The target is the CARD domain of human caspase recruitment domain-containing protein 14: DEETLWEMMESHRHRIVRCICPSRLTPYLRQAKVLCQLDEEEVLHSPRLTNSAMRAGHLLDLLKTRGKNGAIAFLESLKFHNPDVYTLVTGLQ

The starting binder is a nanobody: QLQLVESGGGLVQAGGSMRLSCAASRNSNIPTMGWHRQAPGKQRELVAKIFLTYTRYADSVKGRFTISRDNTKNTVYLQMNSLKVEDTAVYYCAAKNLRSSETYWGQGTQVTVSS

Folding the sequences together gives this model.
């Protein structure tokens, strides 16, 4: 299931990175313990990430290192904040 | 509490077709839905499942059975073609959320394939 979840999200990466706002998602991801404070700081404030798409891409790459729990927490955050992207990626409403 | 109601079972001749339906009691996003079956004296076995947009089939039914989902009705279907006597079993709908370790089961519907 973990590999399948990440394959699914990677197949929609272009839409995800264009549509999400990482700062809206990271509070839930912190609560779910798939990000720590340093992770959030890096995603939101690293000077190497100069635009939203780069920050979103880095967020996905970081969550991929957190396995199945990273994928699940990300999908849950999408359901609240980007329901159209959630539906596109999962096929669920 | 999630409830699953199967329908569509019955008696069919070998080589025939049958379609099972399973409706969930909530208008909820259920990531995993599928079908298991249990023949007399055997253990319950997976037949087909949908996990999000992906499907998986038991080897014994590949090419003959098709699972599908209607997200607007929270309903999953099993189209069974080219039925064989060995497909005779009670068919159970199953559903599972992403985080839950528990599987929700329907009451089962009998499928009997006569030669």
């Amino acid at each position: 299931d973990e590999e399948t979840l990440w394959e699914m999200m990677e197949s929609h990466r272009h839409r995800i990175v264009r549509c999400i706002c990482p700062s809206r998602l990271t509070p839930y991801l912190r609560q779910a313990k798939v990000l720590c404070q340093l992770d959030e700081e890096e995603v939101l404030h690293s000077p190497r990430l100069t635009n939203s798409a780069m920050r979103a891409g880095h967020l996905l790459d970081l969550l991929k290192t957190r396995g199945k729990n990273g994928a699940i927490a990300f999908l849950e955050s999408l359901k609240f904040h980007n329901p159209d992207v959630y539906t596109l990626v999962t096929g669920l409403q | 509490q999630l409830q699953l109601v199967e329908s569509g079972g019955g008696l069919v001749q070998a080589g025939g077709s049958m379609r099972l339906s399973c409706a969930a009691s909530r208008n909820s996003n259920i990531p995993t839905m599928g079908w298991h079956r249990q023949a007399p004296g055997k253990q319950r076995e997976l037949v087909a499942k949908i996990f999000l947009t992906y499907t998986r089939y038991a080897d014994s039914v590949k090419g003959r059975f098709t699972i599908s989902r209607d997200n607007t009705k929270n309903t999953v279907y099993l189209q069974m073609n080219s039925l064989k006597v060995e497909d005779t079993a009670v068919y159970y709908c199953a559903a599972k959320n992403l985080r839950s370790s528990e599987t929700y089961w329907g009451q089962g519907t009998q499928v009997t394939v006569s030669s």

Numbering runs sequentially along each chain, without an antibody scheme. The site on the target is mostly helical. It offers hydrophobic side chains (Leu5, Met8, Ile72, Leu75, Val89), two threonines (Thr4, Thr90) and several charges (Glu7, Lys68, Glu76, Lys79), with Asp1, Gly91 and Leu92 in loops. All structures here are predictions, and every effect is computed from the modelled interface rather than measured. Each mutant is compared with the parent sequence, meaning the best design so far. At first that is the starting nanobody, which cannot be placed reliably on the target.

What happens when p.Tyr54Val trims an aromatic side chain in the binder's CDR2 loop? Predicted binding is slightly stronger, and the swap is kept. Val54 only grazes target Thr4. With no dependable starting pose to compare, the contacts cannot say why it helps.

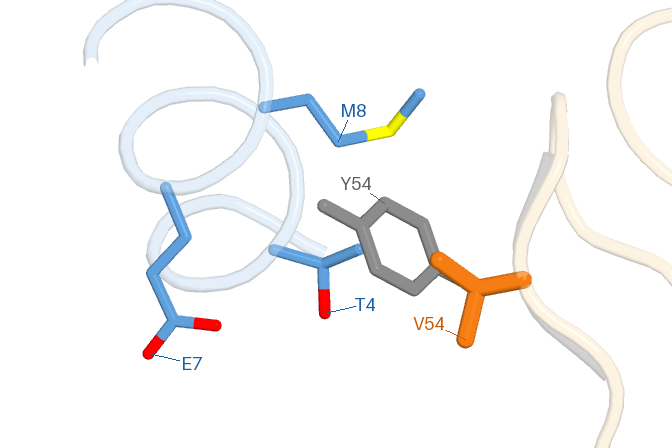
The p.Tyr54Val swap near target Thr4, Glu7 and Met8, with the old side chain gray, the new one orange and target residues blue. The close-ups each come from a single predicted structure, whose polar contacts are dashed; a bond that most other predictions lack is treated as absent in the text.

And if p.Leu52Phe adds a ring to the same loop? This is expected to enhance affinity, so the mutant becomes the parent sequence. Leu52 rested against target Met8, Thr90 and Leu92. Phe52 keeps those partners and also reaches Leu5 and Leu75, although binder Thr53 loses its packing against Met8. The broader side chain probably fills this hydrophobic patch more completely.

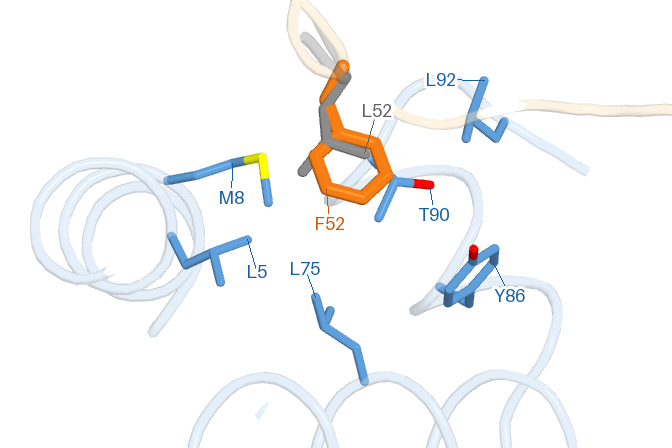
The p.Leu52Phe swap among target Leu5, Met8, Leu75, Tyr86, Thr90 and Leu92.

What comes of combining p.Ile30Leu in CDR1 with p.Phe51Ile and p.Thr53Asn in CDR2? The set is predicted to improve binding slightly, and all three carry forward. Where Thr53 merely brushed target Thr90, Asn53 packs against it, forms a backbone-to-backbone hydrogen bond with it, and hydrogen-bonds to the backbone of Val89. Ile51 keeps the phenylalanine's contacts with target Asp1 and Thr4 but not Leu5, while binder residues 29 and 30 let go of target Leu92. Elsewhere in the binder, Lys49 gains a salt bridge to target Asp1, Val54 meets Met8, and Arg56 hydrogen-bonds to Thr4. The new backbone bonds look useful, but this mutant cannot apportion credit.

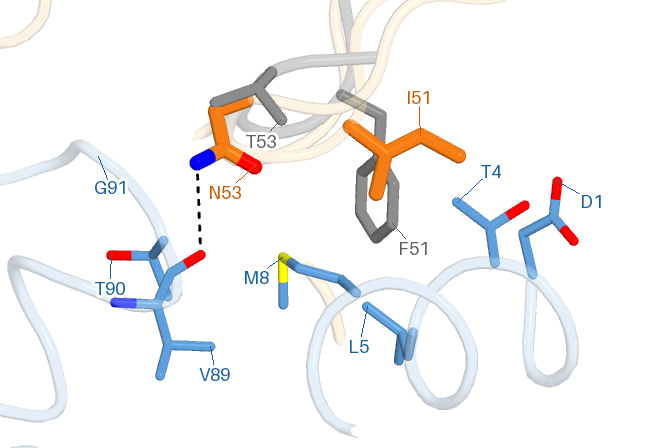
The p.Phe51Ile and p.Thr53Asn swaps with target Asp1, Thr4, Leu5, Met8, Val89, Thr90 and Gly91.

How does a negative charge in CDR3, p.Ser101Asp, fare? It is expected to enhance affinity slightly and joins the parent sequence. Neither serine nor aspartate holds a steady contact with the target here, and binder Ile51 loses its packing against target Asp1. The contacts do not explain the gain.

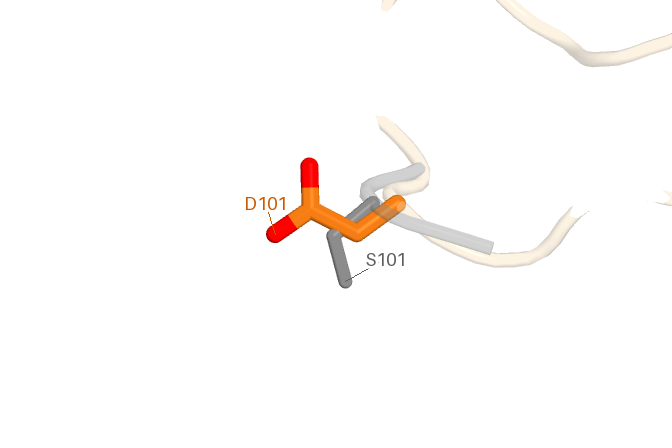
The p.Ser101Asp swap, with no target residue near enough to draw.

Does it matter if p.Arg56Lys trades one positive CDR2 side chain for another? Predicted binding is about the same, so arginine stays. Lysine preserves the salt bridge to target Glu7 and lies against Thr4 instead of hydrogen-bonding to it, while binder Lys49 loses its bridge to target Asp1. Either cation seems able to serve Glu7.

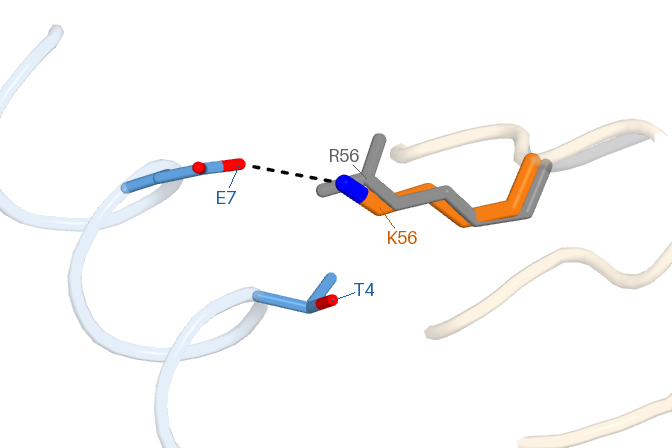
The p.Arg56Lys swap beside target Thr4 and Glu7.

What about adding a positive charge to CDR2 with p.Ile51Arg? This is predicted to impair binding severely, and the swap is dropped. Ile51 sat against target Thr4, whereas the mutant has no reliable placement at all. A long, charged side chain may be hard to accommodate where a compact nonpolar one lay.

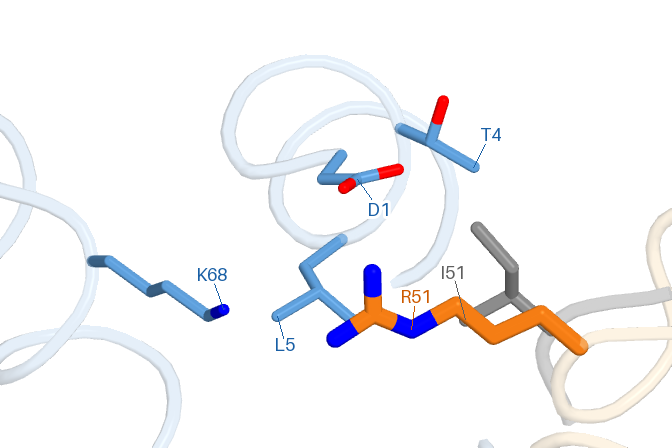
The p.Ile51Arg swap with target Asp1, Thr4, Leu5 and Lys68.

Would p.Ile51His behave differently? Predicted binding is again far weaker, and Ile51 remains. The pose becomes too uncertain to show what replaces the contact with target Thr4. Histidine is mostly neutral, and a phenylalanine ring sat here earlier, so polarity is a likelier problem than charge or bulk alone.

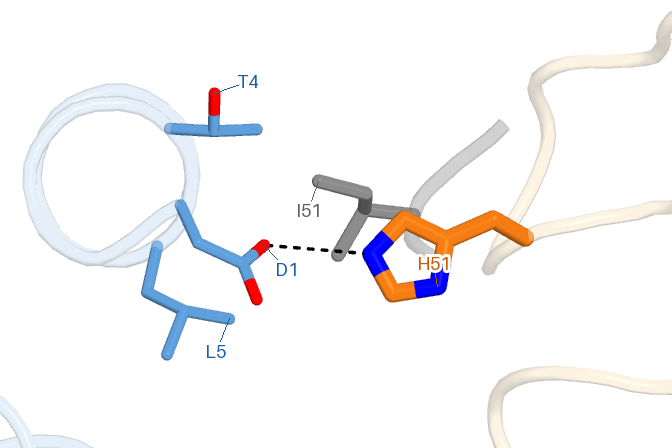
The p.Ile51His swap with target Asp1, Thr4 and Leu5.

What follows when p.Phe52Asp replaces the CDR2 ring with an acid? It is expected to reduce affinity greatly, and the parent sequence stands. Phe52 nestled among target Leu5, Met8, Leu75, Thr90 and Leu92, but with aspartate no trustworthy pose emerges. The swap presumably removes hydrophobic packing and adds the cost of taking a carboxylate out of water.

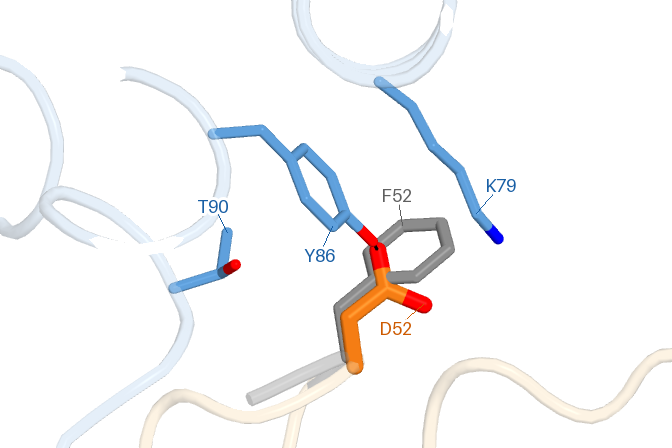
The p.Phe52Asp swap, with the old binder laid onto the new pose, near target Lys79, Tyr86 and Thr90.

How do p.Pro31Tyr in CDR1 and p.Lys49Asn and p.Arg56His in CDR2 act together? Predicted binding is much weaker, so none is kept. Pro31 had no steady partner, but Lys49 paired with target Asp1, and Arg56 with Glu7 and Thr4. The mutant cannot be positioned with confidence. Removing both positive charges opposite this acidic stretch is a plausible cause, though the tyrosine could also contribute.

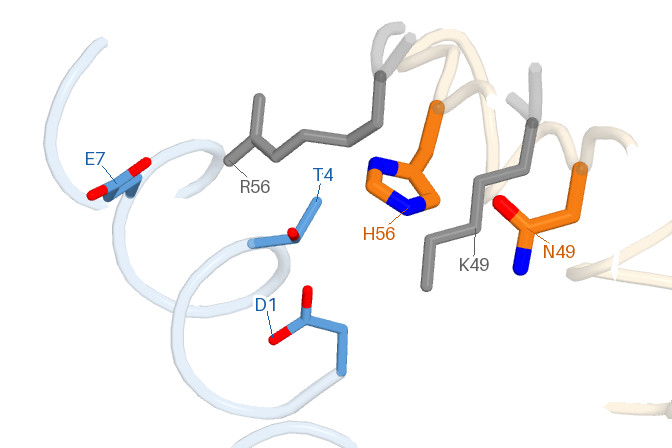
The p.Arg56His and p.Lys49Asn swaps with target Asp1, Thr4 and Glu7.

What does one extra carbon in CDR2 do, in p.Val54Ile? The swap is predicted to impair binding, and valine stays. Both side chains lie against target Thr4 and Met8. Binder Thr72 gains a contact with target Gln93, and binder Arg99 a hydrogen bond to target Asn69, but binder Lys49 loses its bridge to Asp1. The nanobody may be settling differently, since the local contacts give no explanation.

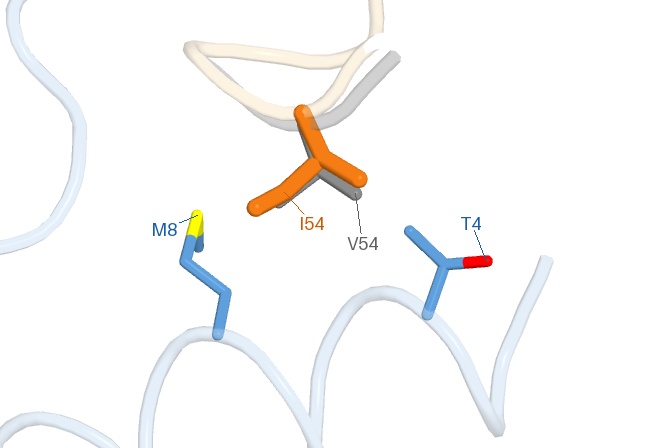
The p.Val54Ile swap beside target Thr4 and Met8.

Where does a mutant with p.Val54Tyr and p.Arg56Lys in CDR2, plus p.Arg99Tyr in CDR3, end up? Expected affinity is essentially unchanged, and the parent sequence is retained. Tyr54 adds target Glu7 to valine's partners, and Lys56 bridges to Glu3 as well as Glu7 while giving up the bond to Thr4. Tyr99 still leans on target Ile72, with a hydrogen bond to Glu76 replacing the salt bridge. Binder Lys49 picks up target Thr4, Asn53 moves a hydrogen bond from the backbone of target Val89 to that of Gly91, and Phe52 loses target Leu5 and Leu75. Gains and losses may simply cancel.

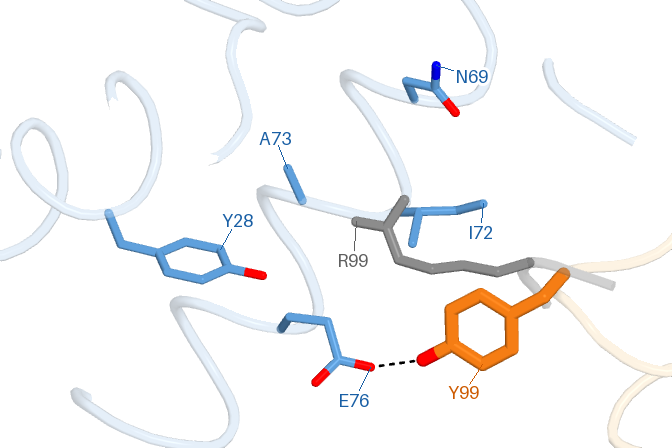
The p.Arg99Tyr swap among target Tyr28, Asn69, Ile72, Ala73 and Glu76.

What if the swaps all fall in CDR2, as p.Asn53Thr, p.Val54Phe and p.Arg56Lys? Together they are expected to reduce affinity sharply, and they are discarded. Thr53 lacks the asparagine's hydrogen bonds and only skims target Thr90 and Gly91. Phe54 keeps target Thr4 and Met8, but Lys56 finds no steady partner. Binder Lys49, Ile51 and Phe52 lose target Asp1, Thr4 and Leu75 respectively, while binder Asn29 and Asn71 gain target Tyr86 and Gly91. Much of CDR2 appears to loosen, though no single swap can be blamed.

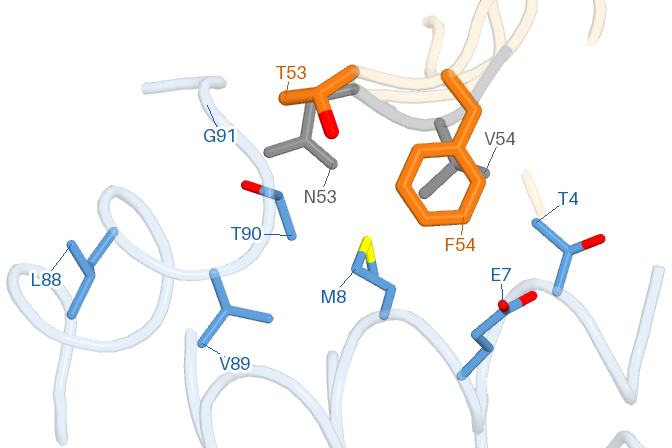
The p.Asn53Thr and p.Val54Phe swaps with target Thr4, Glu7, Met8 and Leu88 through Gly91.

What, then, does p.Asn53Thr do alone? Predicted binding is weaker, so Asn53 stays. The hydrogen bonds to the backbone of target Val89 and Thr90 give way to glancing contacts with those residues, Met8 and Gly91. Binder Lys49 also loses its salt bridge, while binder Pro31 and Arg99 gain packing against target Leu92 and Glu76. Asparagine's amide probably reaches backbone groups that the shorter, branched threonine cannot.

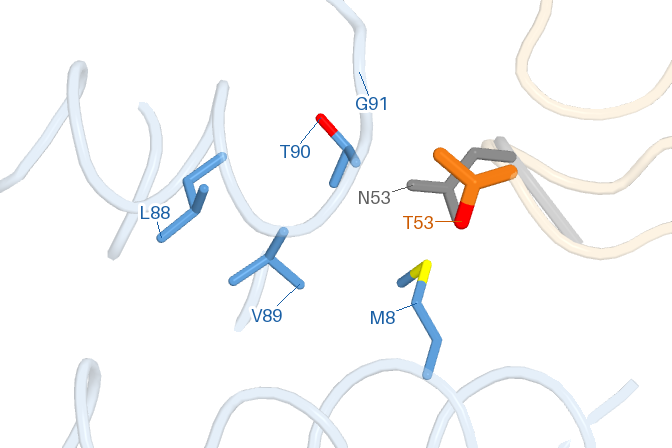
The p.Asn53Thr swap near target Met8, Leu88, Val89, Thr90 and Gly91.

How does the design respond to an acid in CDR1, p.Thr32Asp? The swap is predicted to improve binding and enters the parent sequence. Position 32 has no steady target contact before or after. In CDR3, however, Asp101 now forms a salt bridge with target Lys68, while Leu98 leaves target Leu5. The benefit may be indirect, through a shift in how the loops sit.

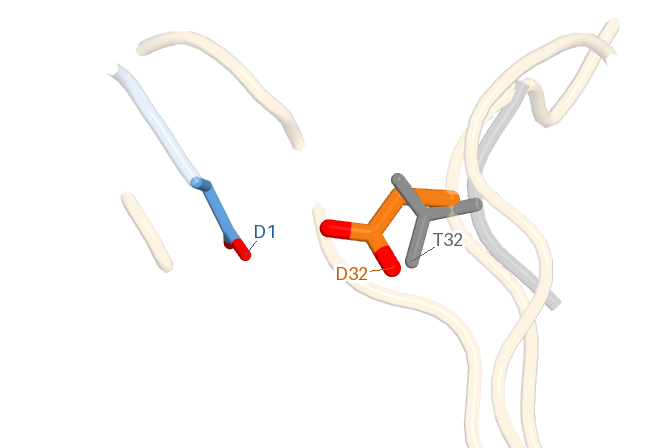
The p.Thr32Asp swap with target Asp1.

What does lysine bring to CDR2 in p.Ile51Lys? A large drop in affinity is expected, and the swap is rejected. Ile51 lay against target Asp1 and Thr4, whereas Lys51 hydrogen-bonds to the Asp1 backbone and touches Leu5. Binder Arg56 abandons target Glu7 for Asp1 and Thr4, and binder Asn29 gains a bond to target Lys79. Meanwhile binder Val54 and Leu98 lose target Met8 and Ile72. The new polar contacts apparently fail to repay those losses, which fits a preference for a nonpolar residue at 51.

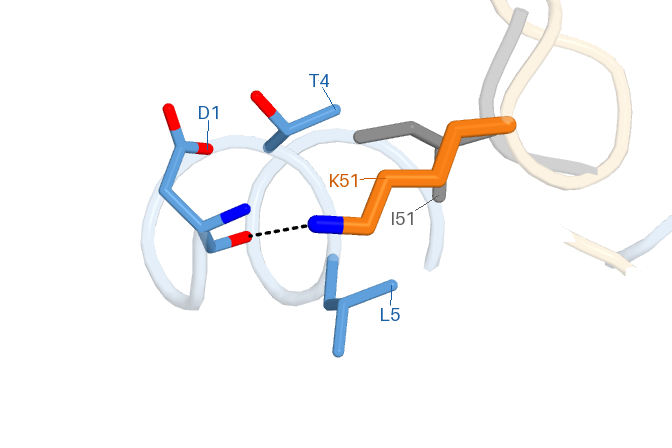
The p.Ile51Lys swap with target Asp1, Thr4 and Leu5.

How does leucine compare with valine in CDR2, in p.Val54Leu? Predicted binding is far weaker, and valine is retained. Leu54 touches the same target residues, Thr4 and Met8, yet binder Arg56 loses its bridge to target Glu7, and binder Leu98 leaves target Ile72. The different shape may displace other parts of the interface. Size alone is a poor explanation, since tyrosine was tolerated here alongside other swaps.

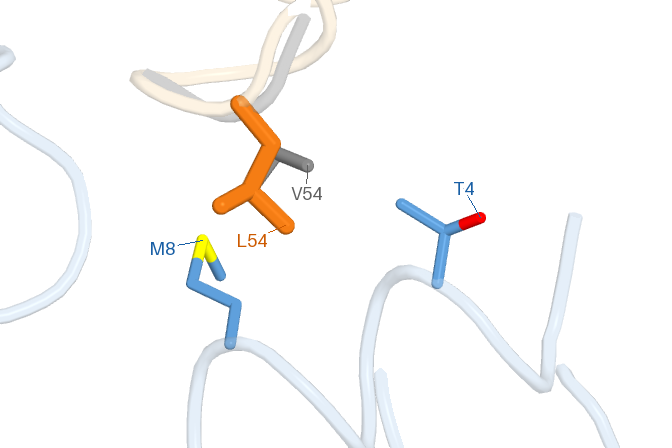
The p.Val54Leu swap beside target Thr4 and Met8.

What happens when p.Asn53Trp puts an indole ring in CDR2? It is predicted to impair binding greatly, leaving the parent sequence in place. Trp53 still touches target Thr90 and hydrogen-bonds to the Val89 backbone, and it adds packing against Met8 and His12. Binder Asn29 and Arg56 gain bonds to target Tyr86 and Thr4. However, the backbone-to-backbone bond with Thr90 disappears, as does binder Leu98's contact with target Ile72. A close backbone fit seems to matter more here than added surface.

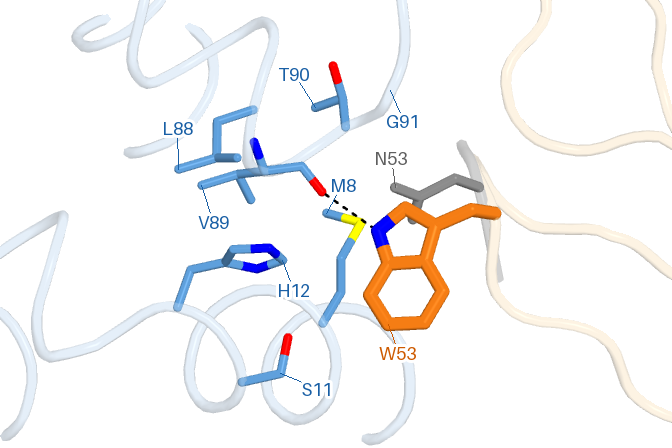
The p.Asn53Trp swap among target Met8, Ser11, His12 and Leu88 through Gly91.

The best design overall carries p.Ile30Leu, p.Thr32Asp, p.Phe51Ile, p.Leu52Phe, p.Thr53Asn, p.Tyr54Val and p.Ser101Asp. Its predicted binding is far stronger than that of the starting nanobody, though the interface is modelled with only moderate confidence.

Its sequence is: QLQLVESGGGLVQAGGSMRLSCAASRNSNLPDMGWHRQAPGKQRELVAKIIFNVTRYADSVKGRFTISRDNTKNTVYLQMNSLKVEDTAVYYCAAKNLRSDETYWGQGTQVTVSS

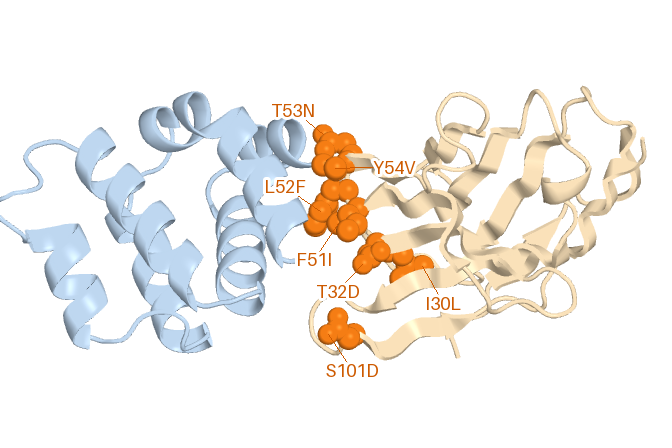
The whole final complex, with the target pale blue, the binder pale orange and side chains that differ from the start as orange spheres.

So what does this target want from a binder? The predictions favor an interface carried mainly by CDR2, with Phe52 in the patch formed by target Leu5, Met8, Leu75, Thr90 and Leu92. Beside it, they favor Asn53 bonded to the backbone of target Val89 and Thr90, a nonpolar Ile51 against target Asp1 and Thr4, and Val54 against target Thr4 and Met8. Framework Asn71 adds a contact with target Leu92.

Around this core, the favored design matches charges: binder Lys49, Arg56, Arg99 and Asp101 meet target Asp1, Glu7, Glu76 and Lys68 respectively, and lysine serves about equally at 56. Binder Leu98 and Arg99 also cover target Ile72, and binder Asp32 is favored despite having no steady contact. The predictions argue against polar or positive residues at 51, an acid at 52, threonine or tryptophan at 53, and isoleucine or leucine at 54. More tentatively, they also argue against removing the positive charges at 49 and 56 together.